Side-chain swaps in a nanobody against a flavin reductase-like protein

The target is a flavin reductase-like domain-containing protein from a Planctomycetaceae bacterium: MPIDHEPIDRVFKMTDREVWIVTAGHPARRGGLLATWVMQASIDRQSPVVLVGIAPNHFTRELVDETGAFAAHLLRPDQIDLAIKFALFSGRQMDKLAGLDLSEKETGSPVIHDTLCWLDCRVFARLDAGDRVFFWADVVRGEKRDDSRPLTEWQVMSHADDQTRAQLLADRQSDVKQQRPKGRAWRDNLPVFLTP

The starting nanobody, numbered sequentially along its chain: EVQLVESGGGLVQPGGSLRLSCAASGRTDGDNMMGWYRQAPGKGRELVAGIYGSGIPYGYADSVKGRFTISRDNAKNTLYLQMNSLRPEDTAVYYCAFFAPDPSVYGFGFDVYWGQGTLVTVSS

Here is the predicted structure of the unmutated complex.
Amino acid sequence: MPIDHEPIDRVFKMTDREVWIVTAGHPARRGGLLATWVMQASIDRQSPVVLVGIAPNHFTRELVDETGAFAAHLLRPDQIDLAIKFALFSGRQMDKLAGLDLSEKETGSPVIHDTLCWLDCRVFARLDAGDRVFFWADVVRGEKRDDSRPLTEWQVMSHADDQTRAQLLADRQSDVKQQRPKGRAWRDNLPVFLTP
Amino acid sequence: EVQLVESGGGLVQPGGSLRLSCAASGRTDGDNMMGWYRQAPGKGRELVAGIYGSGIPYGYADSVKGRFTISRDNAKNTLYLQMNSLRPEDTAVYYCAFFAPDPSVYGFGFDVYWGQGTLVTVSS
């Protein structure tokens, strides 16, 4: 039975979300991407946890698998250009972290110093769900550096020029093509422990 | 298809006020984000202010904060920009934008519809 997408589209596209930069790796092999699928995954303040979903075809996902760690950053509203840099798909071909003021904290993940805030995260659980790999991570350090509100997805899209918006769309369309068969295969072959 | 018609531009003295309007028609959902942009001679087009479908503004350019107010009337499918305390540097062609979700993806992707633009000149 075909899905009526139009009402669903309206629900998914009526909201706005903070954008995060997720970085991973080490000095010789590092990268990052702009993500909106970063969620606080614990209410127990003794055990702060984040959940991040990363597409399997992205370089940053490989780096997180290699190191077992990542850093996650919120951006200030005046950091549109930085957000666009990480939103464009170029991770294997370009060191997006070059020229940024970086530090390593507890996990060794590259932390971008000039951001609204950062969380240093150590992965403890992983689920390959076909079109996304989900990582649960302990937050082992963090810092809030500014009092502004976080930059949001709509603010990024609103400030982007027409060429940049077209490229962002083309990147996501390419992702859907690559990821759809992985999602279908995962759904068709769910591990027994995930079936109801 | 979305059609946007701007109005309200003109010549005004520094310190004056103008109210721009943008009537949207066609396949509008009433939930779409909209915005005002401007393009000064020899410069790129920049965001002036954006507004959610709910009518809550989400961004003002620093140069216009406190002087400009974006609003919308969803019953009339009309976007407004109230411009007060106008300065010569506000001189530009002002464009209405309508952000339509791209039906092929749920992530970072929009089609943008533009109006024809309305000229605002602030000159003493």

Nothing here is measured in a lab: every structure and outcome is a computer prediction.

Problem: The binder's Val105, in the CDR3 loop, packs against target Arg172, Gln173 and Val176. Does swapping valine 105 to glutamate weaken or strengthen predicted binding?

Solution: It weakens it greatly, leaving no reliable pose. This helical patch probably suits a compact nonpolar group better than a charge that must shed water.

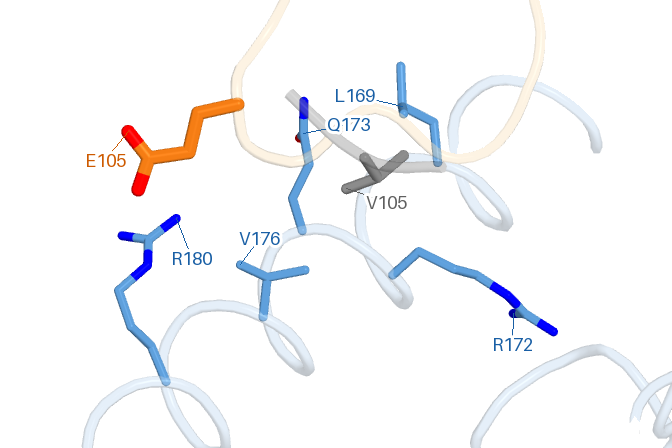
Valine 105 to glutamate, overlaid on the earlier pose near target Arg172, Gln173 and Val176, with the old side chain gray, the new orange and the target blue. These views use one predicted model apiece and draw its polar contacts as dashes; only those that persist from model to model count as bonds in the text.

Problem: This step swaps aspartate 29 to tyrosine, aspartate 31 to valine and tyrosine 52 to phenylalanine. In CDR1, Asp29 lies near the like-charged target Glu6, and Asp31 salt-bridges target Arg10. In CDR2, Tyr52 hydrogen-bonds to target Asp16. True or false: predicted binding becomes less tight.

Solution: True, by far, and placement becomes uncertain. Losing both the carboxylate facing Arg10 and the hydroxyl facing Asp16 may explain it.

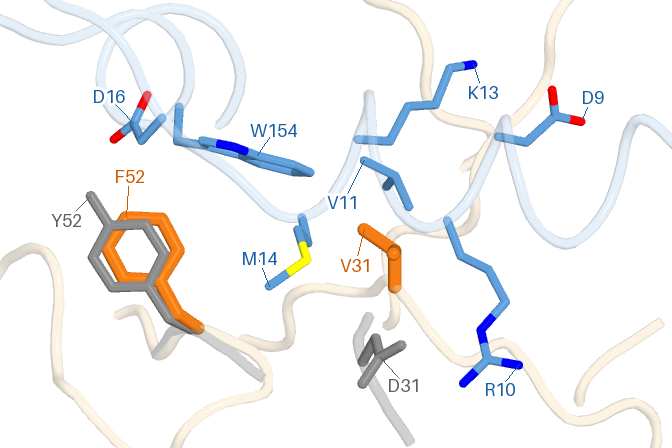
Tyrosine 52 to phenylalanine and aspartate 31 to valine, overlaid on the earlier pose near target Arg10 and Asp16.

Problem: Binder Asp29 sits near target Glu6, while Phe99 in CDR3 rests on target Trp154. How would aspartate 29 to serine with phenylalanine 99 to isoleucine change the modelled interaction?

Solution: It would weaken it sharply, with no dependable pose. Isoleucine may cover the tryptophan less well than a ring, though either swap could be responsible.

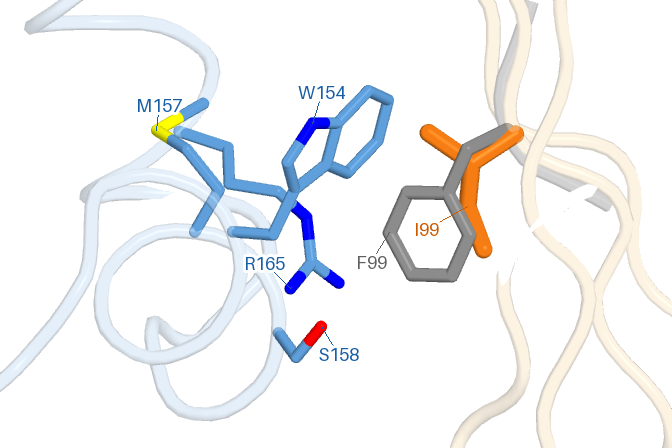
Phenylalanine 99 to isoleucine, overlaid on the earlier pose near target Trp154.

Problem: In CDR3, Tyr106 hydrogen-bonds to target Asp9 and contacts Phe12, Gly109 grazes target Leu169, and Phe110 lies against target Trp154 and Met157. Should the combination of tyrosine 106 to aspartate, glycine 109 to serine and phenylalanine 110 to tyrosine be avoided?

Solution: Yes, predicted binding drops steeply and no clear pose emerges. One possible cause is repulsion between the new aspartate and target Asp9.

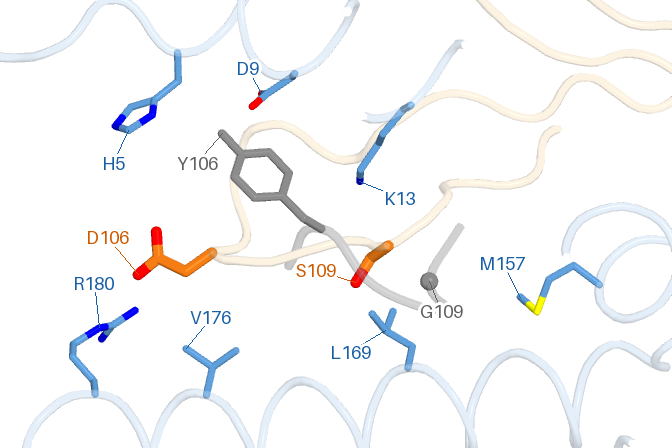
Tyrosine 106 to aspartate and glycine 109 to serine, overlaid on the earlier pose near target Asp9 and Leu169.

Problem: Gly107 in CDR3 only brushes target Glu153. Would swapping glycine 107 to glutamine make predicted binding weaker or stronger?

Solution: Stronger, most likely, and this becomes the best design so far. Gln107 hydrogen-bonds to target Thr36 and Arg172, and the Gly109 backbone bonds to target Lys13. An amide reaching previously unused polar partners apparently outweighs the loss of a salt bridge between framework Arg45 and target Asp162.

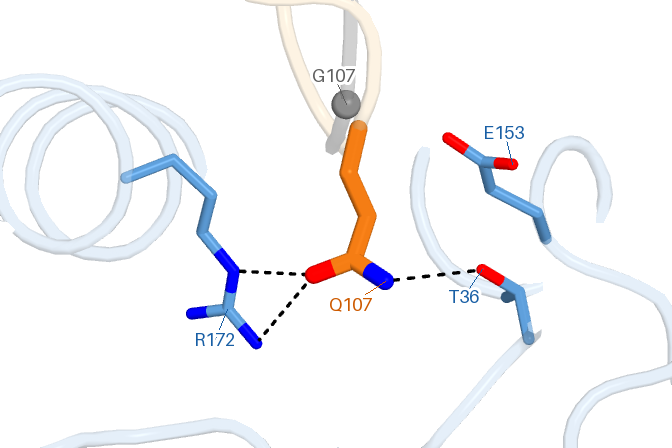
Glycine 107 to glutamine, with target Thr36, Glu153 and Arg172.

Problem: Late in CDR3, Asp111 skims target Leu169 and Val112 leans on target Arg165. Is aspartate 111 to tyrosine with valine 112 to phenylalanine a predicted gain in affinity?

Solution: No, predicted affinity is about unchanged, and the pair is not kept. Phe112 meets the same arginine and Tyr111 finds no lasting partner, so the added bulk seems merely tolerated.

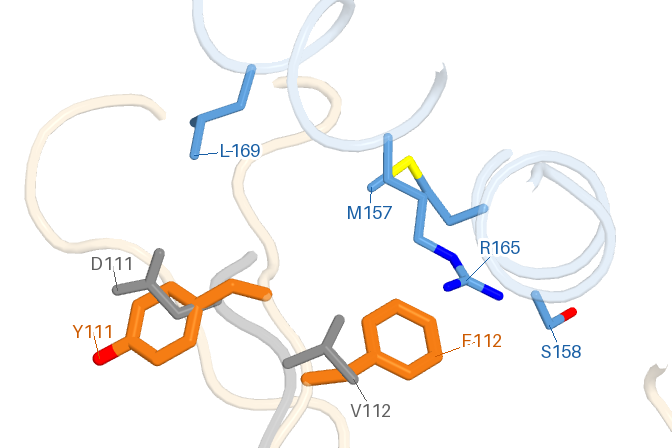
Valine 112 to phenylalanine and aspartate 111 to tyrosine, with target Arg165 and Leu169.

Problem: Binder Phe108 nestles among target residues including Leu34, Glu153, Met157 and Leu168. Binder Asp31 pairs with target Arg10, and the Gly109 backbone with target Lys13. Do aspartate 31 to threonine, phenylalanine 108 to leucine and glycine 109 to aspartate together weaken or strengthen predicted binding?

Solution: They weaken it greatly, and the pose is uncertain. Leucine may underfill the pocket, but the missing Asp31 charge or a crowded position 109 could also matter.

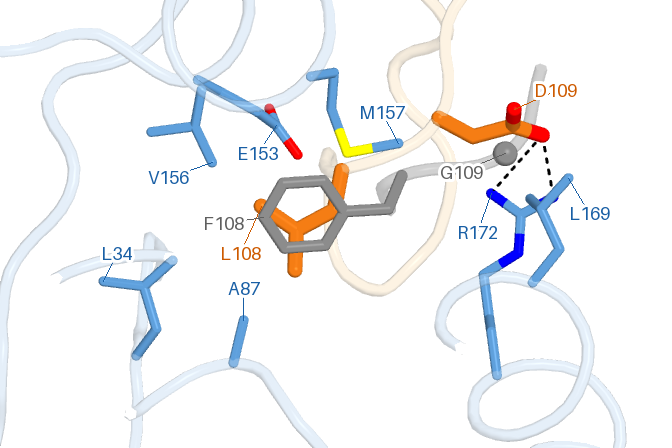
Phenylalanine 108 to leucine and glycine 109 to aspartate, with target Leu34, Glu153, Met157 and Leu169.

Problem: Met33 in CDR1 touches target Trp154, and binder Tyr106 contacts target Asp9, Phe12 and Arg17. True or false: methionine 33 to glycine with tyrosine 106 to asparagine gives less tight predicted binding than the best design so far.

Solution: True, much less tight, with no trustworthy pose. Both swaps shrink a contacting side chain, and this step cannot separate their effects.

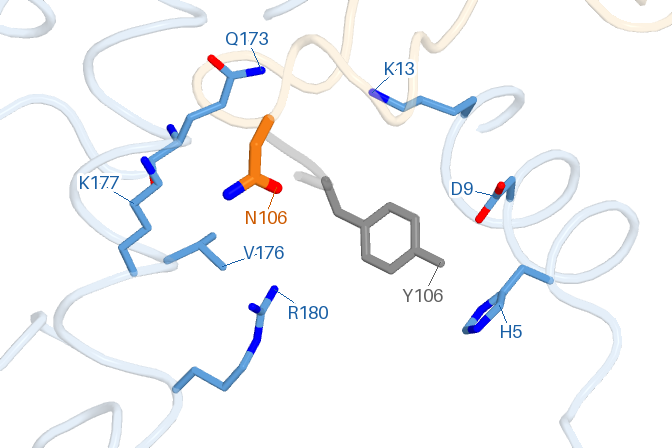
Tyrosine 106 to asparagine, overlaid on the earlier pose near target Asp9 and Lys13.

Problem: In CDR3, Asp102 rests on target Leu169, Gln107 bonds to target Thr36 and Arg172, and the Gly109 backbone bonds to target Lys13. How would aspartate 102 to leucine, glutamine 107 to threonine and glycine 109 to threonine change the modelled interaction?

Solution: They would weaken it considerably. Leu102 keeps the Leu169 contact, and Thr107 holds Arg172 but misses Thr36. Thr109 presses on target Leu168 and Leu169, and the pose shifts. Shorter reach at 107 and added bulk at 109 may displace the loop.

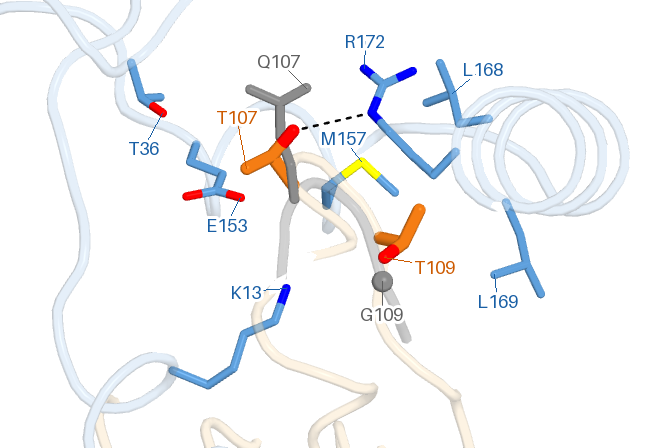
Glutamine 107 to threonine and glycine 109 to threonine, with target Thr36, Leu168, Leu169 and Arg172.

Problem: Binder Asp31 pairs with target Arg10, Tyr106 with target Asp9, and Phe110 covers target Lys13, Trp154 and Met157. Should the combination of aspartate 31 to valine, tyrosine 106 to histidine and phenylalanine 110 to leucine be avoided?

Solution: Yes, predicted binding falls sharply and placement is unreliable. Giving up a salt bridge and two large rings at once is probably too costly.

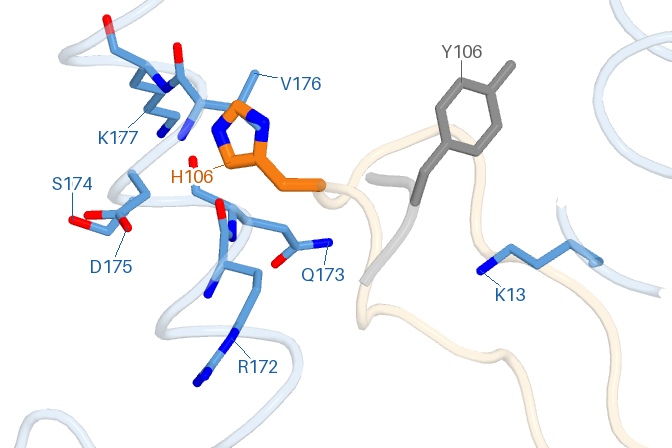
Tyrosine 106 to histidine, overlaid on the earlier pose near target Lys13, Gln173 and Val176.

Problem: Binder Tyr52 contacts target Asp16 and Trp154, Pro101 touches target Lys13, and Phe110 spans target Lys13, Trp154 and Met157. Would tyrosine 52 to arginine, proline 101 to serine and phenylalanine 110 to tryptophan make predicted binding weaker or stronger?

Solution: Weaker, most likely. Yet Arg52 salt-bridges Asp16, Ser101 hydrogen-bonds to Lys13, and Trp110 keeps the same partners. The contacts do not explain the decline, though losing proline may loosen the loop.

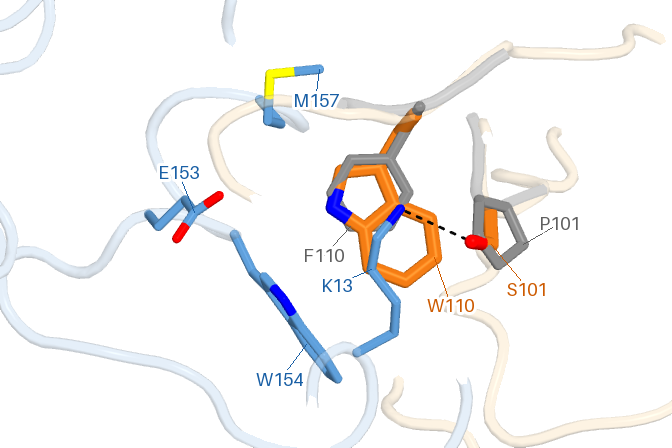
Phenylalanine 110 to tryptophan and proline 101 to serine, with target Lys13, Trp154 and Met157.

Problem: Binder Ser104 hydrogen-bonds to target Gln173, Val105 sits against the same helix, and Tyr106 reaches target Asp9 and Phe12. Do serine 104 to aspartate, valine 105 to serine and tyrosine 106 to alanine bring a predicted gain in affinity?

Solution: No, predicted affinity is greatly reduced, without a settled pose. The loop probably loses too much packing surface, and a polar residue at 105 again accompanies a decline.

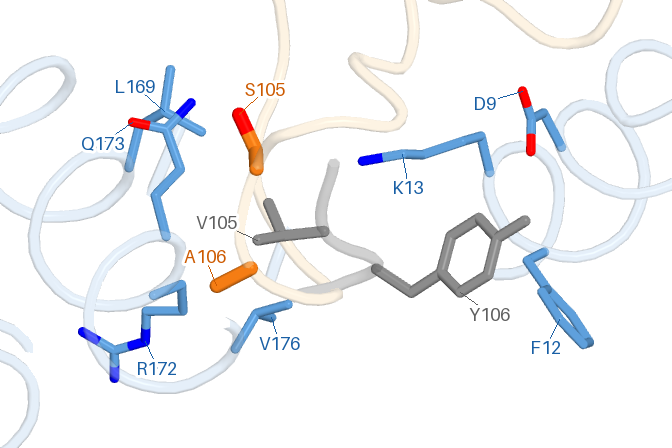
Tyrosine 106 to alanine and valine 105 to serine, overlaid on the earlier pose near target Asp9, Phe12 and Val176.

Problem: Binder Tyr106 bonds to target Asp9, packs against Phe12 and reaches Arg17 through its backbone. Does tyrosine 106 to asparagine, alone, weaken or strengthen predicted binding?

Solution: It weakens it greatly, leaving the pose in doubt. This design apparently depends on the tyrosine, whose loss could account for the earlier result with Gly33.

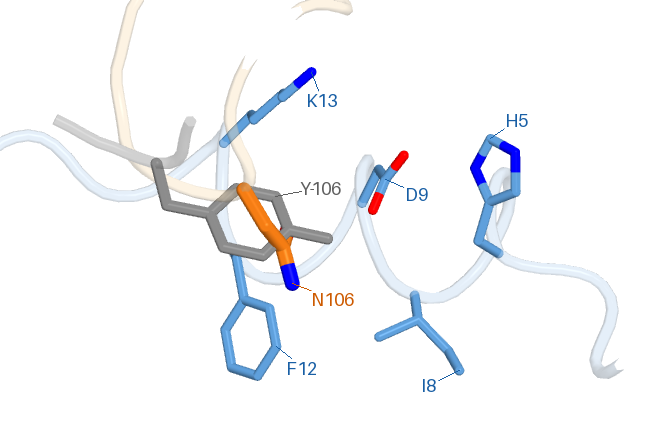
Tyrosine 106 to asparagine, with target Asp9, Phe12 and Lys13.

Problem: Binder Met33 touches target Trp154, Asp111 grazes target Leu169, and Val112 meets target Arg165. True or false: methionine 33 to glycine, aspartate 111 to tyrosine and valine 112 to phenylalanine give less tight predicted binding.

Solution: False; predicted binding is tighter, and all three swaps carry forward. Gly33 hardly meets Trp154, Tyr111 brushes target Lys13, and Phe112 stays on Arg165. Binder Tyr58 now packs on Trp154, and Asp29 salt-bridges Lys13. Since the other two swaps were neutral together, Gly33 seems to tip the balance, perhaps by letting its neighbors settle closer.

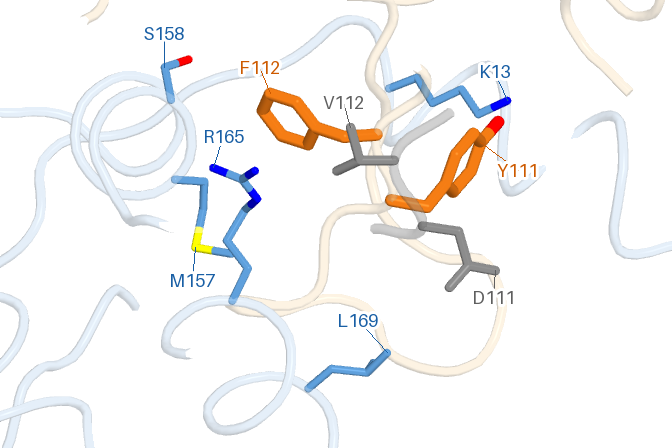
Valine 112 to phenylalanine and aspartate 111 to tyrosine, with target Lys13, Met157 and Arg165.

Problem: Binder Tyr106 contacts target Asp9 and Phe12, while Phe110 covers target Trp154 and Met157. How would tyrosine 106 to valine with phenylalanine 110 to isoleucine change the modelled interaction?

Solution: It would weaken it substantially. Val106 offers only a backbone bond to target Lys13, Ile110 loses Met157, and both CDR1 salt bridges disappear. The smaller branched side chains probably seat the binder less well.

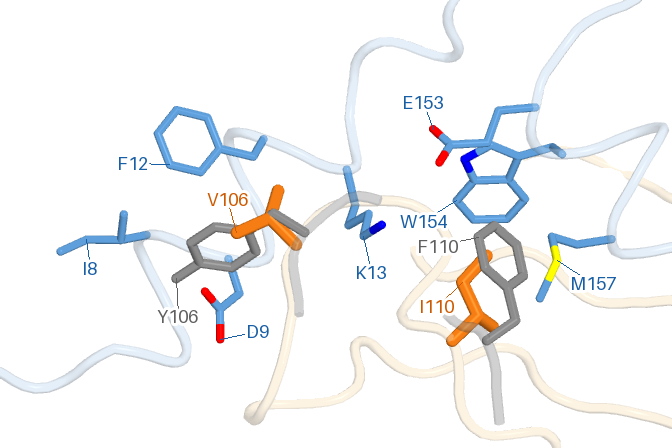
Tyrosine 106 to valine and phenylalanine 110 to isoleucine, with target Asp9, Lys13, Trp154 and Met157.

Problem: In the best design so far, now carrying Gly33, Tyr106 still contacts target Asp9 and Phe12. Should tyrosine 106 to asparagine be avoided here?

Solution: Yes, predicted binding drops, though less steeply than before. Asn106 only skims target Phe12 and Arg17, apparently finding nothing to replace the tyrosine's contacts.

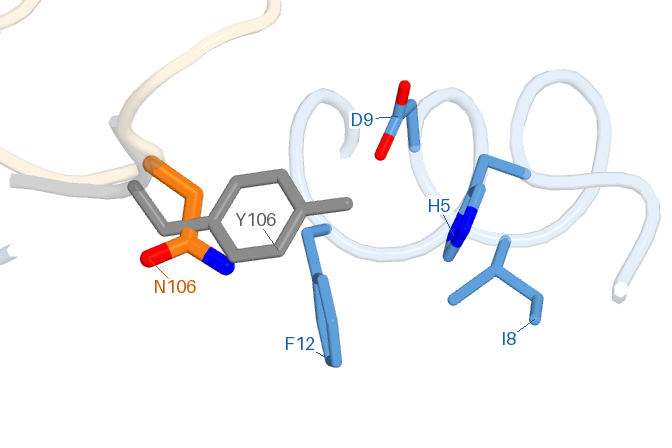
Tyrosine 106 to asparagine, with target Ile8, Asp9 and Phe12.

Problem: Ala100 in CDR3 touches target Lys13, and Tyr106 contacts target Asp9 and Phe12. Would alanine 100 to tyrosine with tyrosine 106 to asparagine make predicted binding weaker or stronger?

Solution: Stronger, most likely, and both swaps are kept. Tyr100 lies against Lys13, while Asn106 packs on target Trp37, hydrogen-bonds to Arg132 and bonds to Arg17 through its backbone. Binder Pro103 now meets Asp9, and Asp102 bonds to target Gln173. Asparagine alone was unfavorable, so Tyr100 makes the difference, possibly by bracing the loop where the amide finds partners.

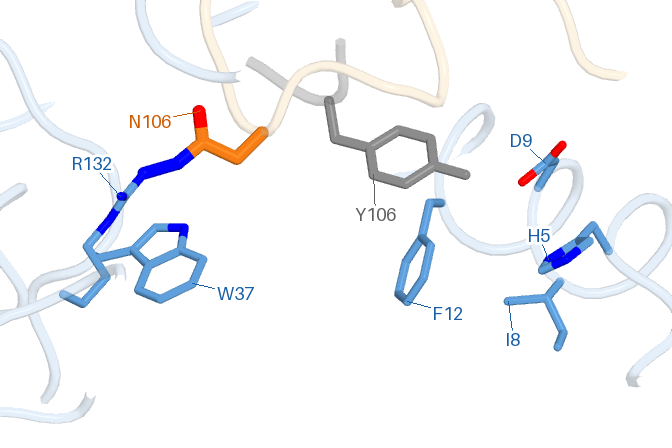
Tyrosine 106 to asparagine, with target Asp9, Phe12, Trp37 and Arg132.

Problem: Binder Tyr100 rests on target Lys13, and Asp102 contacts target Leu169 and Gln173. Is tyrosine 100 to threonine with aspartate 102 to glutamine a predicted gain in affinity?

Solution: No, predicted affinity falls greatly. Both new residues make only glancing contact, and binder Asn106 and Gln107 lose their bonds to target Arg132 and Thr36. This fits the idea that positions 100 and 102 support the rest of the loop.

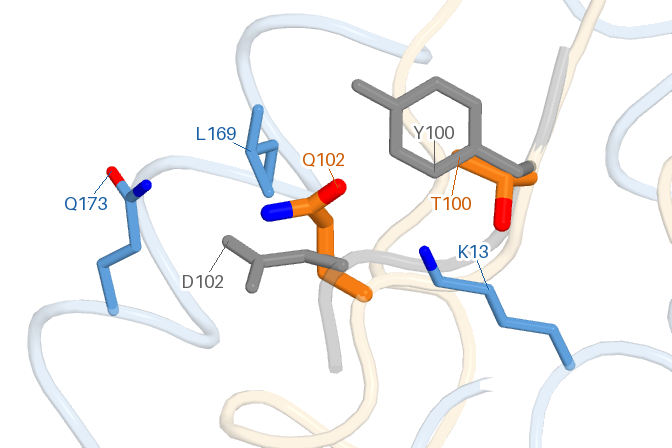
Aspartate 102 to glutamine and tyrosine 100 to threonine, with target Lys13, Leu169 and Gln173.

The best design overall carries Gly33, Tyr100, Asn106, Gln107, Tyr111 and Phe112. It has a confidently modelled interface and is predicted to bind far better than the start: EVQLVESGGGLVQPGGSLRLSCAASGRTDGDNGMGWYRQAPGKGRELVAGIYGSGIPYGYADSVKGRFTISRDNAKNTLYLQMNSLRPEDTAVYYCAFFYPDPSVNQFGFYFYWGQGTLVTVSS

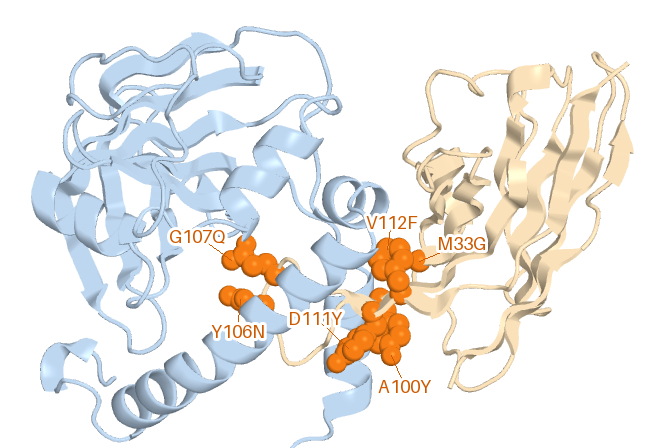
The final complex, with the target pale blue, the binder pale orange and side chains that differ from the start as orange spheres.

The predictions favor a binder that covers target Trp154 and Met157 with aromatic rings. Binder Tyr52, Tyr58, Phe99, Phe110 and Phe112 share that job, with glycine apparently making room at 33. Phe108 fills the pocket by target Leu34 and Glu153, and a small nonpolar Val105 suits the helix near target Val176.

Around this core, the predictions favor binder aspartates at 29 and 31 facing target Lys13 and Arg10, Asp102 facing target Gln173, and a long amide at 107 reaching target Thr36. Position 106 calls for tyrosine, or for asparagine supported by Tyr100.

They disfavor a charge at 105 and replacing tyrosine at 106 without that support. Removing Asp31, enlarging Gly109 and trading the core phenylalanines for aliphatic side chains also look unfavorable, though these swaps appear only in combination with others.